Student: The target is the hydrogenase-1 expression protein HyaE from Alphaproteobacteria: MFSPLFASIIERHDYAVCDEGAVAACAAREEFSVLFLAGDADRLMESNDVAVIFPELIKAFGGRLTPIVVARESERVLQRKYRFSAFPALVFLKRGEYLGAISRVRDWADYIEEISEILGREPSEPPPFKLPGQQKGAVDAHHHEHHEHE

The starting binder is: QTSRIEFFLRFRRRFRRNKKARRVLHQTMLIRDQFESASDGGGDDDSRARFFRALLFLYRRFRYLLRDDDDDDDDDEGVIDDFREFLTFVIFD

This is the structural model for those sequences.
Amino acid sequence: MFSPLFASIIERHDYAVCDEGAVAACAAREEFSVLFLAGDADRLMESNDVAVIFPELIKAFGGRLTPIVVARESERVLQRKYRFSAFPALVFLKRGEYLGAISRVRDWADYIEEISEILGREPSEPPPFKLPGQQKGAVDAHHHEHHEHE
Amino acid sequence: QTSRIEFFLRFRRRFRRNKKARRVLHQTMLIRDQFESASDGGGDDDSRARFFRALLFLYRRFRYLLRDDDDDDDDDEGVIDDFREFLTFVIFD
Repeated sequence: MFSPLFASIIERHDYAVCDEGAVAACAAREEFSVLFLAGDADRLMESNDVAVIFPELIKAFGGRLTPIVVARESERVLQRKYRFSAFPALVFLKRGEYLGAISRVRDWADYIEEISEILGREPSEPPPFKLPGQQKGAVDAHHHEHHEHE
Repeated sequence: QTSRIEFFLRFRRRFRRNKKARRVLHQTMLIRDQFESASDGGGDDDSRARFFRALLFLYRRFRYLLRDDDDDDDDDEGVIDDFREFLTFVIFD
């Protein structure tokens, strides 16, 4: 469930809320998409910070970014796919292919600078990420602790 | 020209470690967002009065939270003035 603040923002801007399959289908049709993975706003104060920032980022890029809000139940599978470190996160795609991600809150100038750089990239694989079974020092791909940390 | 988002981020940074104050900030943004949706640019006097009353309540709650913070005569006047400026921006933007 989205926070009251984010739910209000989604409604006012008529943002699409998409599960994993719908994200793939929609993003493949668009030159640039930005996925918003809000995380659990009851635990993450930054979830609402990015929710406030998100519409302004869309406006700042003049319609170049198609906004896609990720359904809460699809957030973890897409975190695995795109290998970003924390919620809330913004994931940028070109024709459905990964360009880059921003986790955590940035200052406004940093958002503009980082997104502009991301949009100039060629699609690539997401970076290595510390998840069960992938990271060096994941001594315990076969141990409890990996499954508990994510 | 300072935008609403820059004021929001400035106040968020100032209160990064005060969860109660950040919640008030988020609630201010919710009230503004709901006012914009309901008013659609033409709100009547009753809607405007409810909007201002809600913001006044949040302003009073914010001042209370400052007294409840790790107090002492810290620079509360500056913080209160910053929040007043933010509310003015929310009202007139």

Tutor: However plausible, the structures and binding effects here are computed, not measured.

Student: What does T2V/E6Q/L30Y do to the binder?

Tutor: Binder Thr2 has no steady contact, Glu6 grazes target Trp108, and Leu30 rests on target Pro4 and Leu5. Predicted binding is about the same, so the start remains the working design. Binder Tyr30 also reaches target Ser8, to which binder Gln34 now hydrogen-bonds, but these additions seem to matter little.

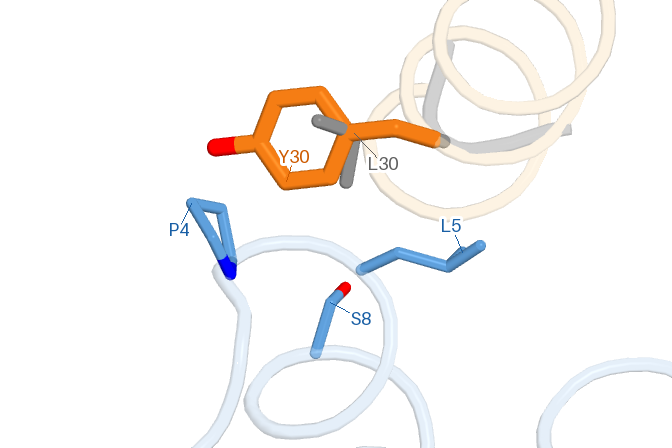
L30Y beside target Pro4, Leu5 and Ser8, with the old side chain gray, the new one orange and target residues blue. Dashes in these pictures mark polar contacts in a single prediction; the description keeps to bonds found in a majority of the models.

Student: What about L9F/R22N/L30P?

Tutor: Besides Leu30, this replaces binder Leu9, which touches target Ile53 and Trp108, and binder Arg22, which meets target Met45 and salt-bridges Asp49. Predicted binding is much weaker, with no reliable pose. Proline may disrupt the binder's second helix, though its effect is not isolated.

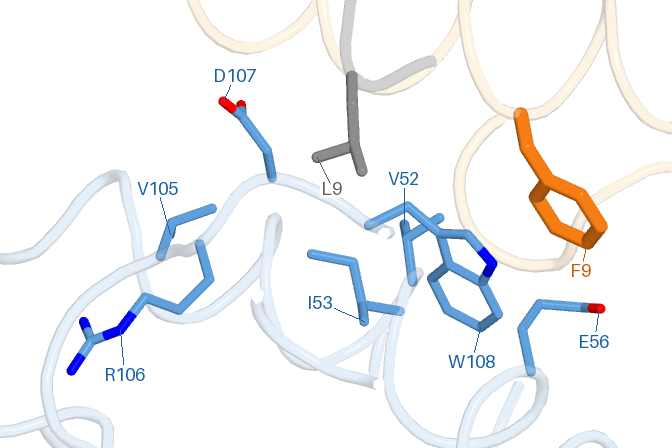
L9F overlaid on the earlier pose, near target Ile53 and Trp108.

Student: And I5N/L9F/H26T?

Tutor: Binder Ile5 lies against target Val52, Ile53, Glu56 and Trp108. Binder His26 touches target Leu5, Met45 and Asn48 and hydrogen-bonds to Asp49. The round leaves predicted binding essentially unchanged and is not kept. Binder Asn5 hydrogen-bonds to target Glu56, Phe9 spreads over target Ile53, Tyr111 and Val105 through Trp108, and Thr26 meets target Asp49 and Val52. Contacts lost along the second helix may offset these gains.

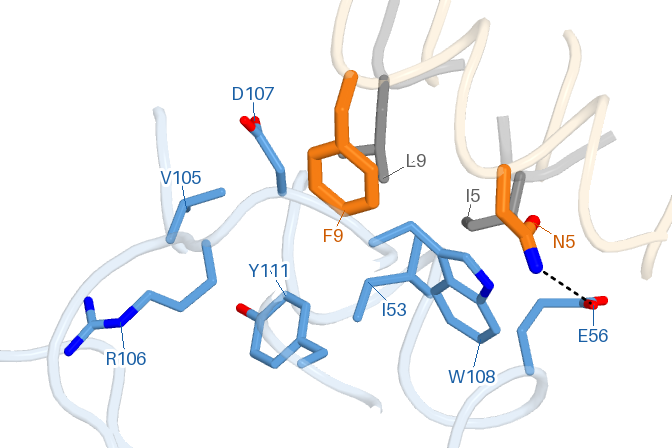
L9F and I5N with target Ile53, Glu56, Trp108 and Tyr111.

Student: How does R12E/L30F/D33E fare?

Tutor: Binder Arg12 salt-bridges target Glu46 and Asp49 and touches Val105. Binder Asp33 contacts target Ser8 and Ile9 and pairs with the target's own Arg12. These changes are predicted to weaken binding greatly, leaving no dependable structure. Glutamate at position 12 would face two acids, so repulsion is a likely contributor.

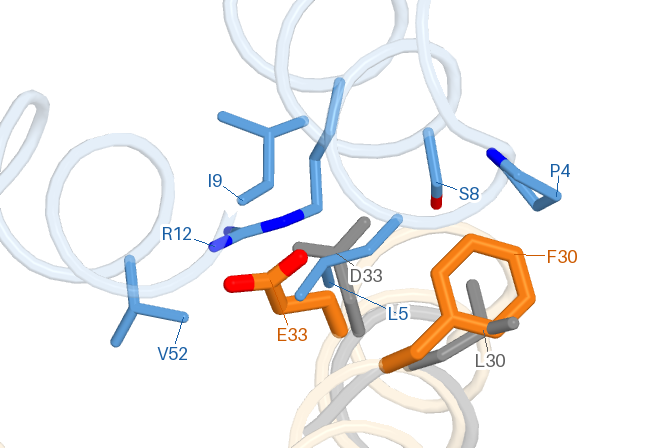
D33E and L30F overlaid on the earlier pose, near target Leu5, Ser8 and Arg12.

Student: What happens with F8W/R12Y/Q34T/E36I?

Tutor: Binder Phe8 sits on target Asp49 and Val52, Gln34 brushes target Ser8, and Glu36 pairs with target Arg12. Predicted binding is far weaker, and the binder's placement is uncertain. Removing salt bridges from both helices could be responsible, as could tryptophan's bulk.

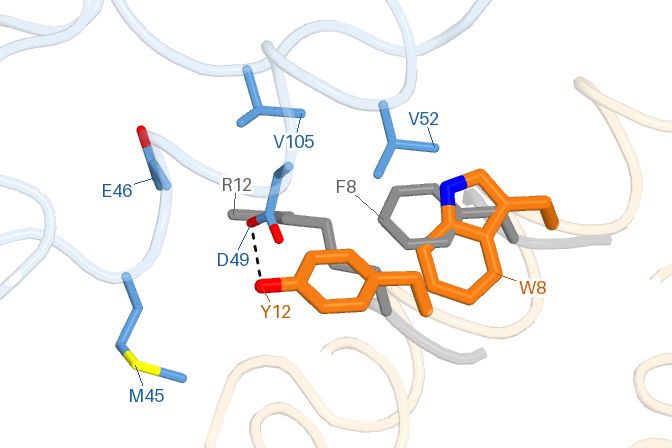
R12Y and F8W with target Glu46, Asp49 and Val52.

Student: And I5D/E6Y/F8T?

Tutor: Binder Ile5 and Phe8 share target Val52, while Glu6 only skims target Trp108. This round is predicted to weaken binding sharply, and no trustworthy pose emerges. Small polar side chains probably cover the nonpolar patch poorly, and aspartate may repel target Glu56.

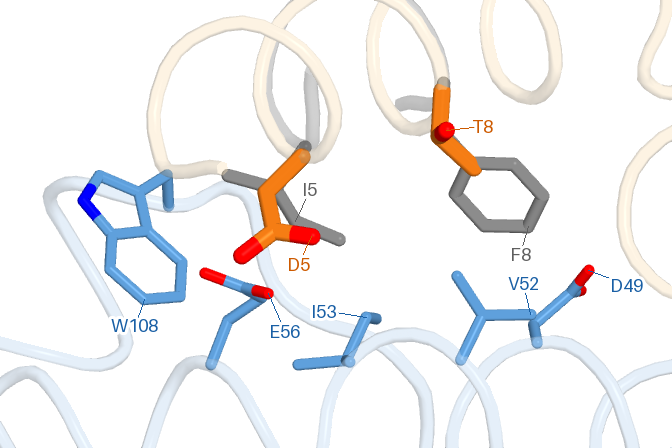
I5D and F8T overlaid on the earlier pose, near target Val52, Glu56 and Trp108.

Student: What does L9W/R12E/R22M do?

Tutor: Binder Leu9 contacts target Ile53 and Trp108, and both arginines pair with target Asp49. Predicted binding is much weaker, without a clear pose. That aspartate would lose both positive partners and gain an acidic neighbor, a plausible cause.

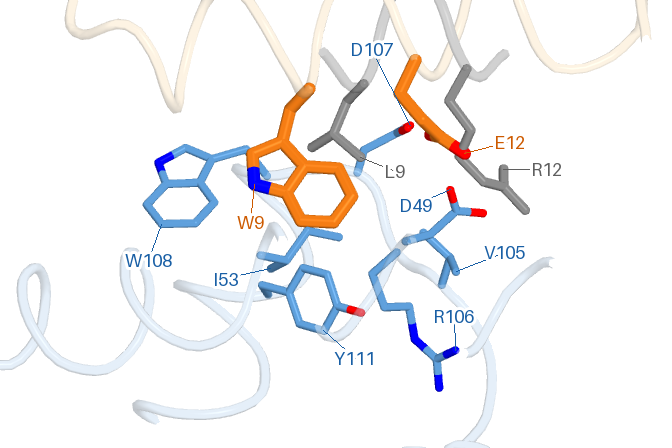
L9W and R12E overlaid on the earlier pose, near target Asp49, Ile53 and Trp108.

Student: How about R12E/L30V/E36D/S37G?

Tutor: Binder Arg12 faces the target's acids and Leu30 its Pro4 and Leu5. Binder Glu36 and, faintly, Ser37 meet target Arg12. The set is predicted to weaken binding severely, leaving the new contacts unknown. Charge reversal is again a suspect, and glycine may loosen the helix.

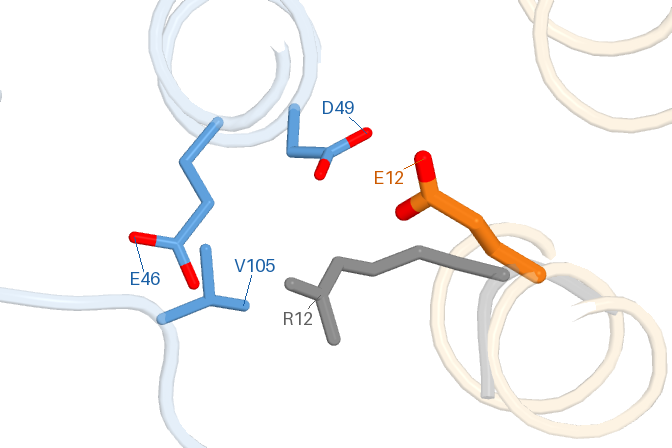
R12E overlaid on the earlier pose, near target Glu46, Asp49 and Val105.

Student: And E6D/F8G/R12Q/E36H?

Tutor: Binder Phe8 and Arg12 both lean on target Asp49, with Glu6 near target Trp108 and Glu36 bridging to target Arg12. Predicted binding is far weaker, with no settled arrangement. Losing an aromatic ring and several salt bridges probably removes too much at once.

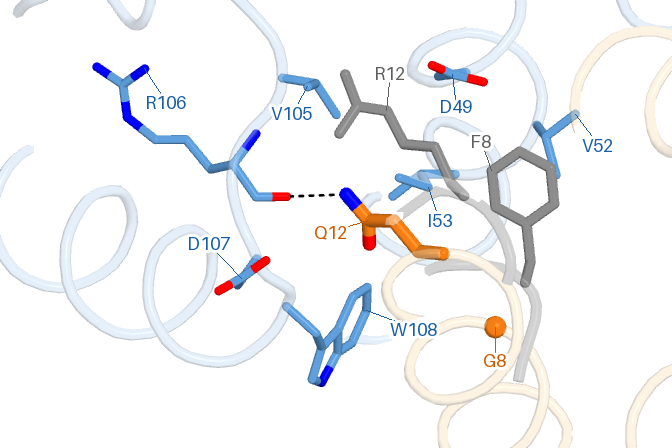
R12Q and F8G with target Asp49, Val52 and Val105.

Student: What comes of F8M/R22M/H26Y/Q34S?

Tutor: Binder Phe8, Arg22 and His26 all contact target Asp49, while Gln34 hardly reaches target Ser8. These changes are predicted to weaken binding greatly. No pose is reliable, but disturbing three neighbors of that aspartate may explain it.

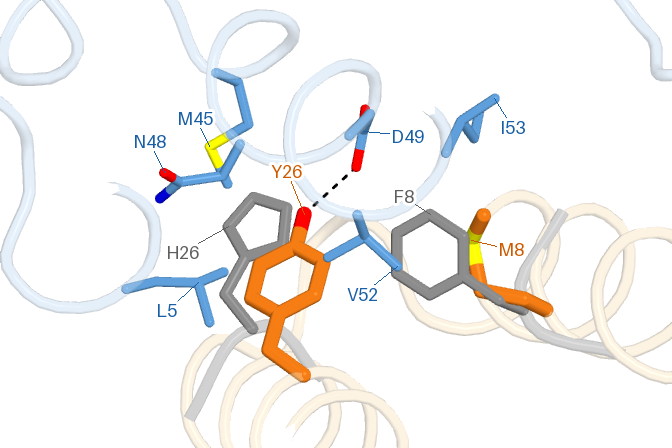
H26Y and F8M with target Met45, Asn48, Asp49 and Val52.

Student: What about F8L/L9F/L30V/S37L?

Tutor: The old residues meet target Val52, Ile53, Leu5 and, marginally, Arg12, in that order. Predicted binding is much weaker, and the pose is unresolved. Binder Phe9 is tolerated in an earlier combination, so suspicion falls on the others, perhaps the loss of the ring at position 8.

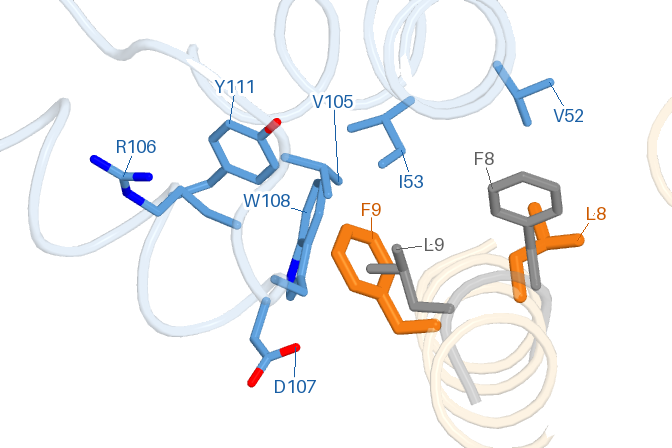
L9F and F8L with target Val52, Ile53 and Trp108.

Student: And Q1S/T2V/F8Y/K19R?

Tutor: Binder Gln1 and Thr2 lack steady contacts, Phe8 covers target Asp49 and Val52, and Lys19 grazes target Met45. Predicted binding is stronger, and this becomes the working design. Binder Tyr8 keeps the ring's packing and adds a hydrogen bond to target Asp49. Binder Val2 settles against target Trp108, Arg19 rests on target Met45, and Ser1 brushes target Glu56. Tyrosine seems suited to a site where an acid adjoins a nonpolar surface, though no single change can take the credit.

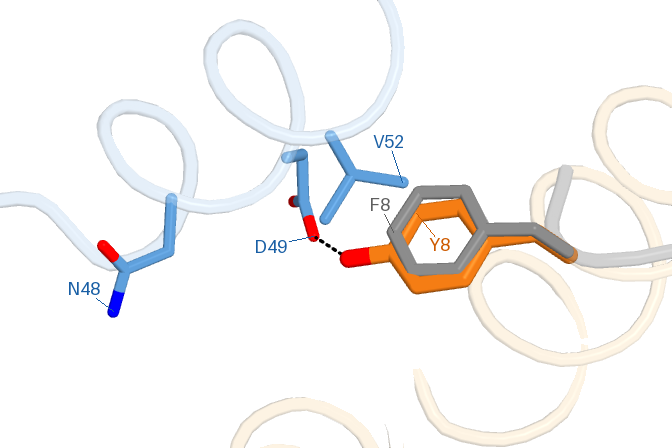
F8Y with target Asn48, Asp49 and Val52.

Student: What does L9Q/R12I/Q34K do from there?

Tutor: Binder Leu9 now touches target Ile53, Asp107 and Trp108, while Arg12 retains its salt bridges and Gln34 its faint contact with target Ser8. Predicted binding holds about level, so the working design stays. Binder Gln9 hydrogen-bonds to the backbone of target Arg106 and Trp108, Ile12 lies against target Asp49, and Lys34 remains peripheral. The new hydrogen bonds may compensate for the lost bridges, so binder Arg12 appears replaceable in some settings.

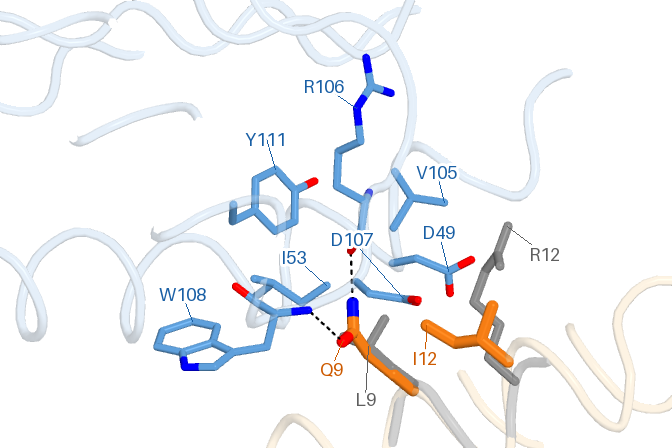
L9Q and R12I with target Asp49, Arg106 and Trp108.

Student: How does E6I/Y8L/R12A/S37P fare?

Tutor: Binder Glu6 rests on target Trp108, Tyr8 and Arg12 bond to target Asp49, and Ser37 skims target Arg12. The round is predicted to weaken binding. Binder Ile6 still meets target Trp108, but Leu8 keeps only target Val52, Ala12 scarcely reaches target Asp49, and Pro37 has no steady contact. Uncovering the aspartate probably hurts, and proline may explain the packing lost by binder Asp33 and Glu36.

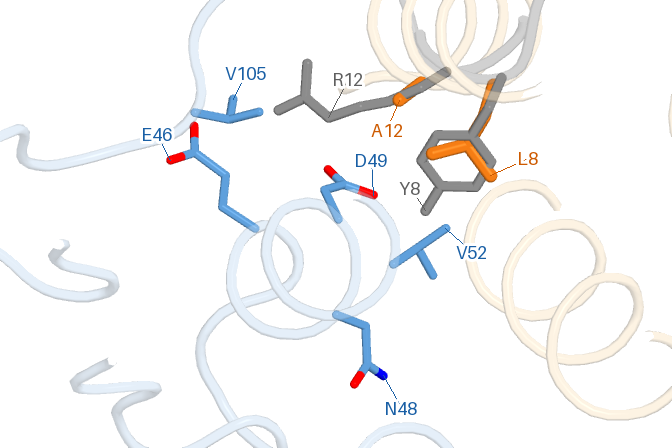
Y8L and R12A with target Glu46, Asp49 and Val52.

Student: And I5Y/R22E/H26M/Q34M?

Tutor: Binder Ile5 occupies the patch around target Ile53, Arg22 and His26 engage target Met45 and Asp49, and Gln34 lies near target Ser8. Predicted binding is far weaker, with no convincing pose. Glutamate may repel the aspartate, and tyrosine may crowd the patch.

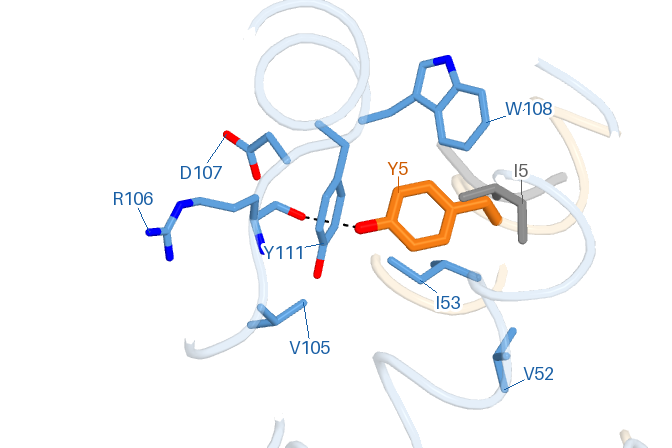
I5Y with target Val52, Ile53 and Trp108.

Student: What about R22Q/D40A/D74I?

Tutor: Binder Arg22 touches target Met45 and salt-bridges Asp49, whereas binder Asp40 and Asp74 have no steady target contact. The round is predicted to strengthen binding greatly and is kept. Binder Gln22 holds on to target Met45 without the bridge, and Ala40 and Ile74 stay off the interface. Elsewhere, binder Arg4, Tyr8 and Leu9 gain packing against target Glu56, Ile53 and Tyr111, respectively, while the second helix loses some contacts. The binder may sit more favorably, but the contacts do not clearly explain so large a gain.

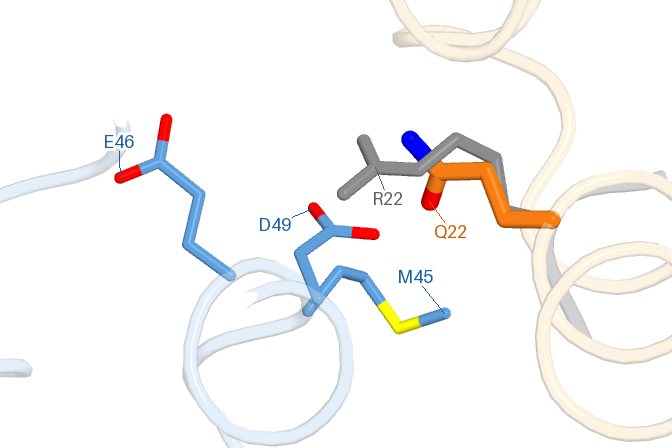
R22Q with target Met45, Glu46 and Asp49.

Student: Which design comes out best overall?

Tutor: The one carrying Q1S/T2V/F8Y/K19R and R22Q/D40A/D74I, whose predicted binding is much stronger than the start's, with a confidently modelled interface: SVSRIEFYLRFRRRFRRNRKAQRVLHQTMLIRDQFESASAGGGDDDSRARFFRALLFLYRRFRYLLRDDDDDDIDDEGVIDDFREFLTFVIFD

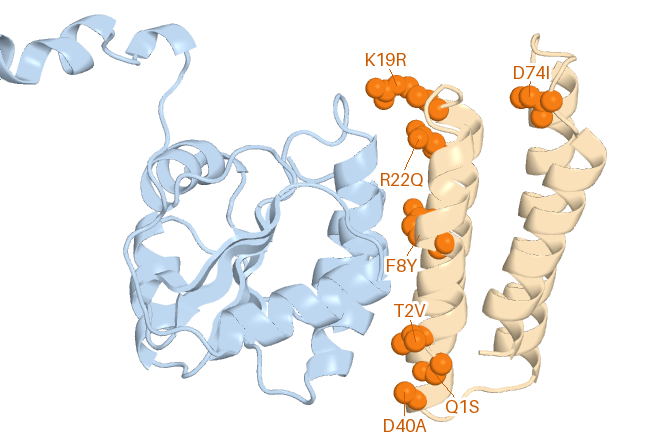
The final complex, with the target pale blue, the binder pale orange and side chains that differ from the start as orange spheres.

Student: So what does this target want from a binder?

Tutor: The predictions favor a first helix that covers target Val52, Ile53 and Trp108 with binder Val2, Ile5, Tyr8 and Leu9. Asparagine at 5, and phenylalanine or glutamine at 9, are tolerated in particular combinations. They also favor hydrogen-bond donors around target Asp49: binder Tyr8, His26 and Arg12, which pairs with target Glu46 too.

On the second helix, binder Arg19 and Gln22 cover target Met45, so position 22 need not be positive. Binder Met29 and Leu30 supply nonpolar packing, and binder Asp33 and Glu36 pair with target Arg12 and Lys59, respectively.

The predictions disfavor acids at binder positions 5, 12 and 22, proline in the second helix, and every replacement tried at position 8 except tyrosine. Since all the changes come in groups, each of these preferences is an inference.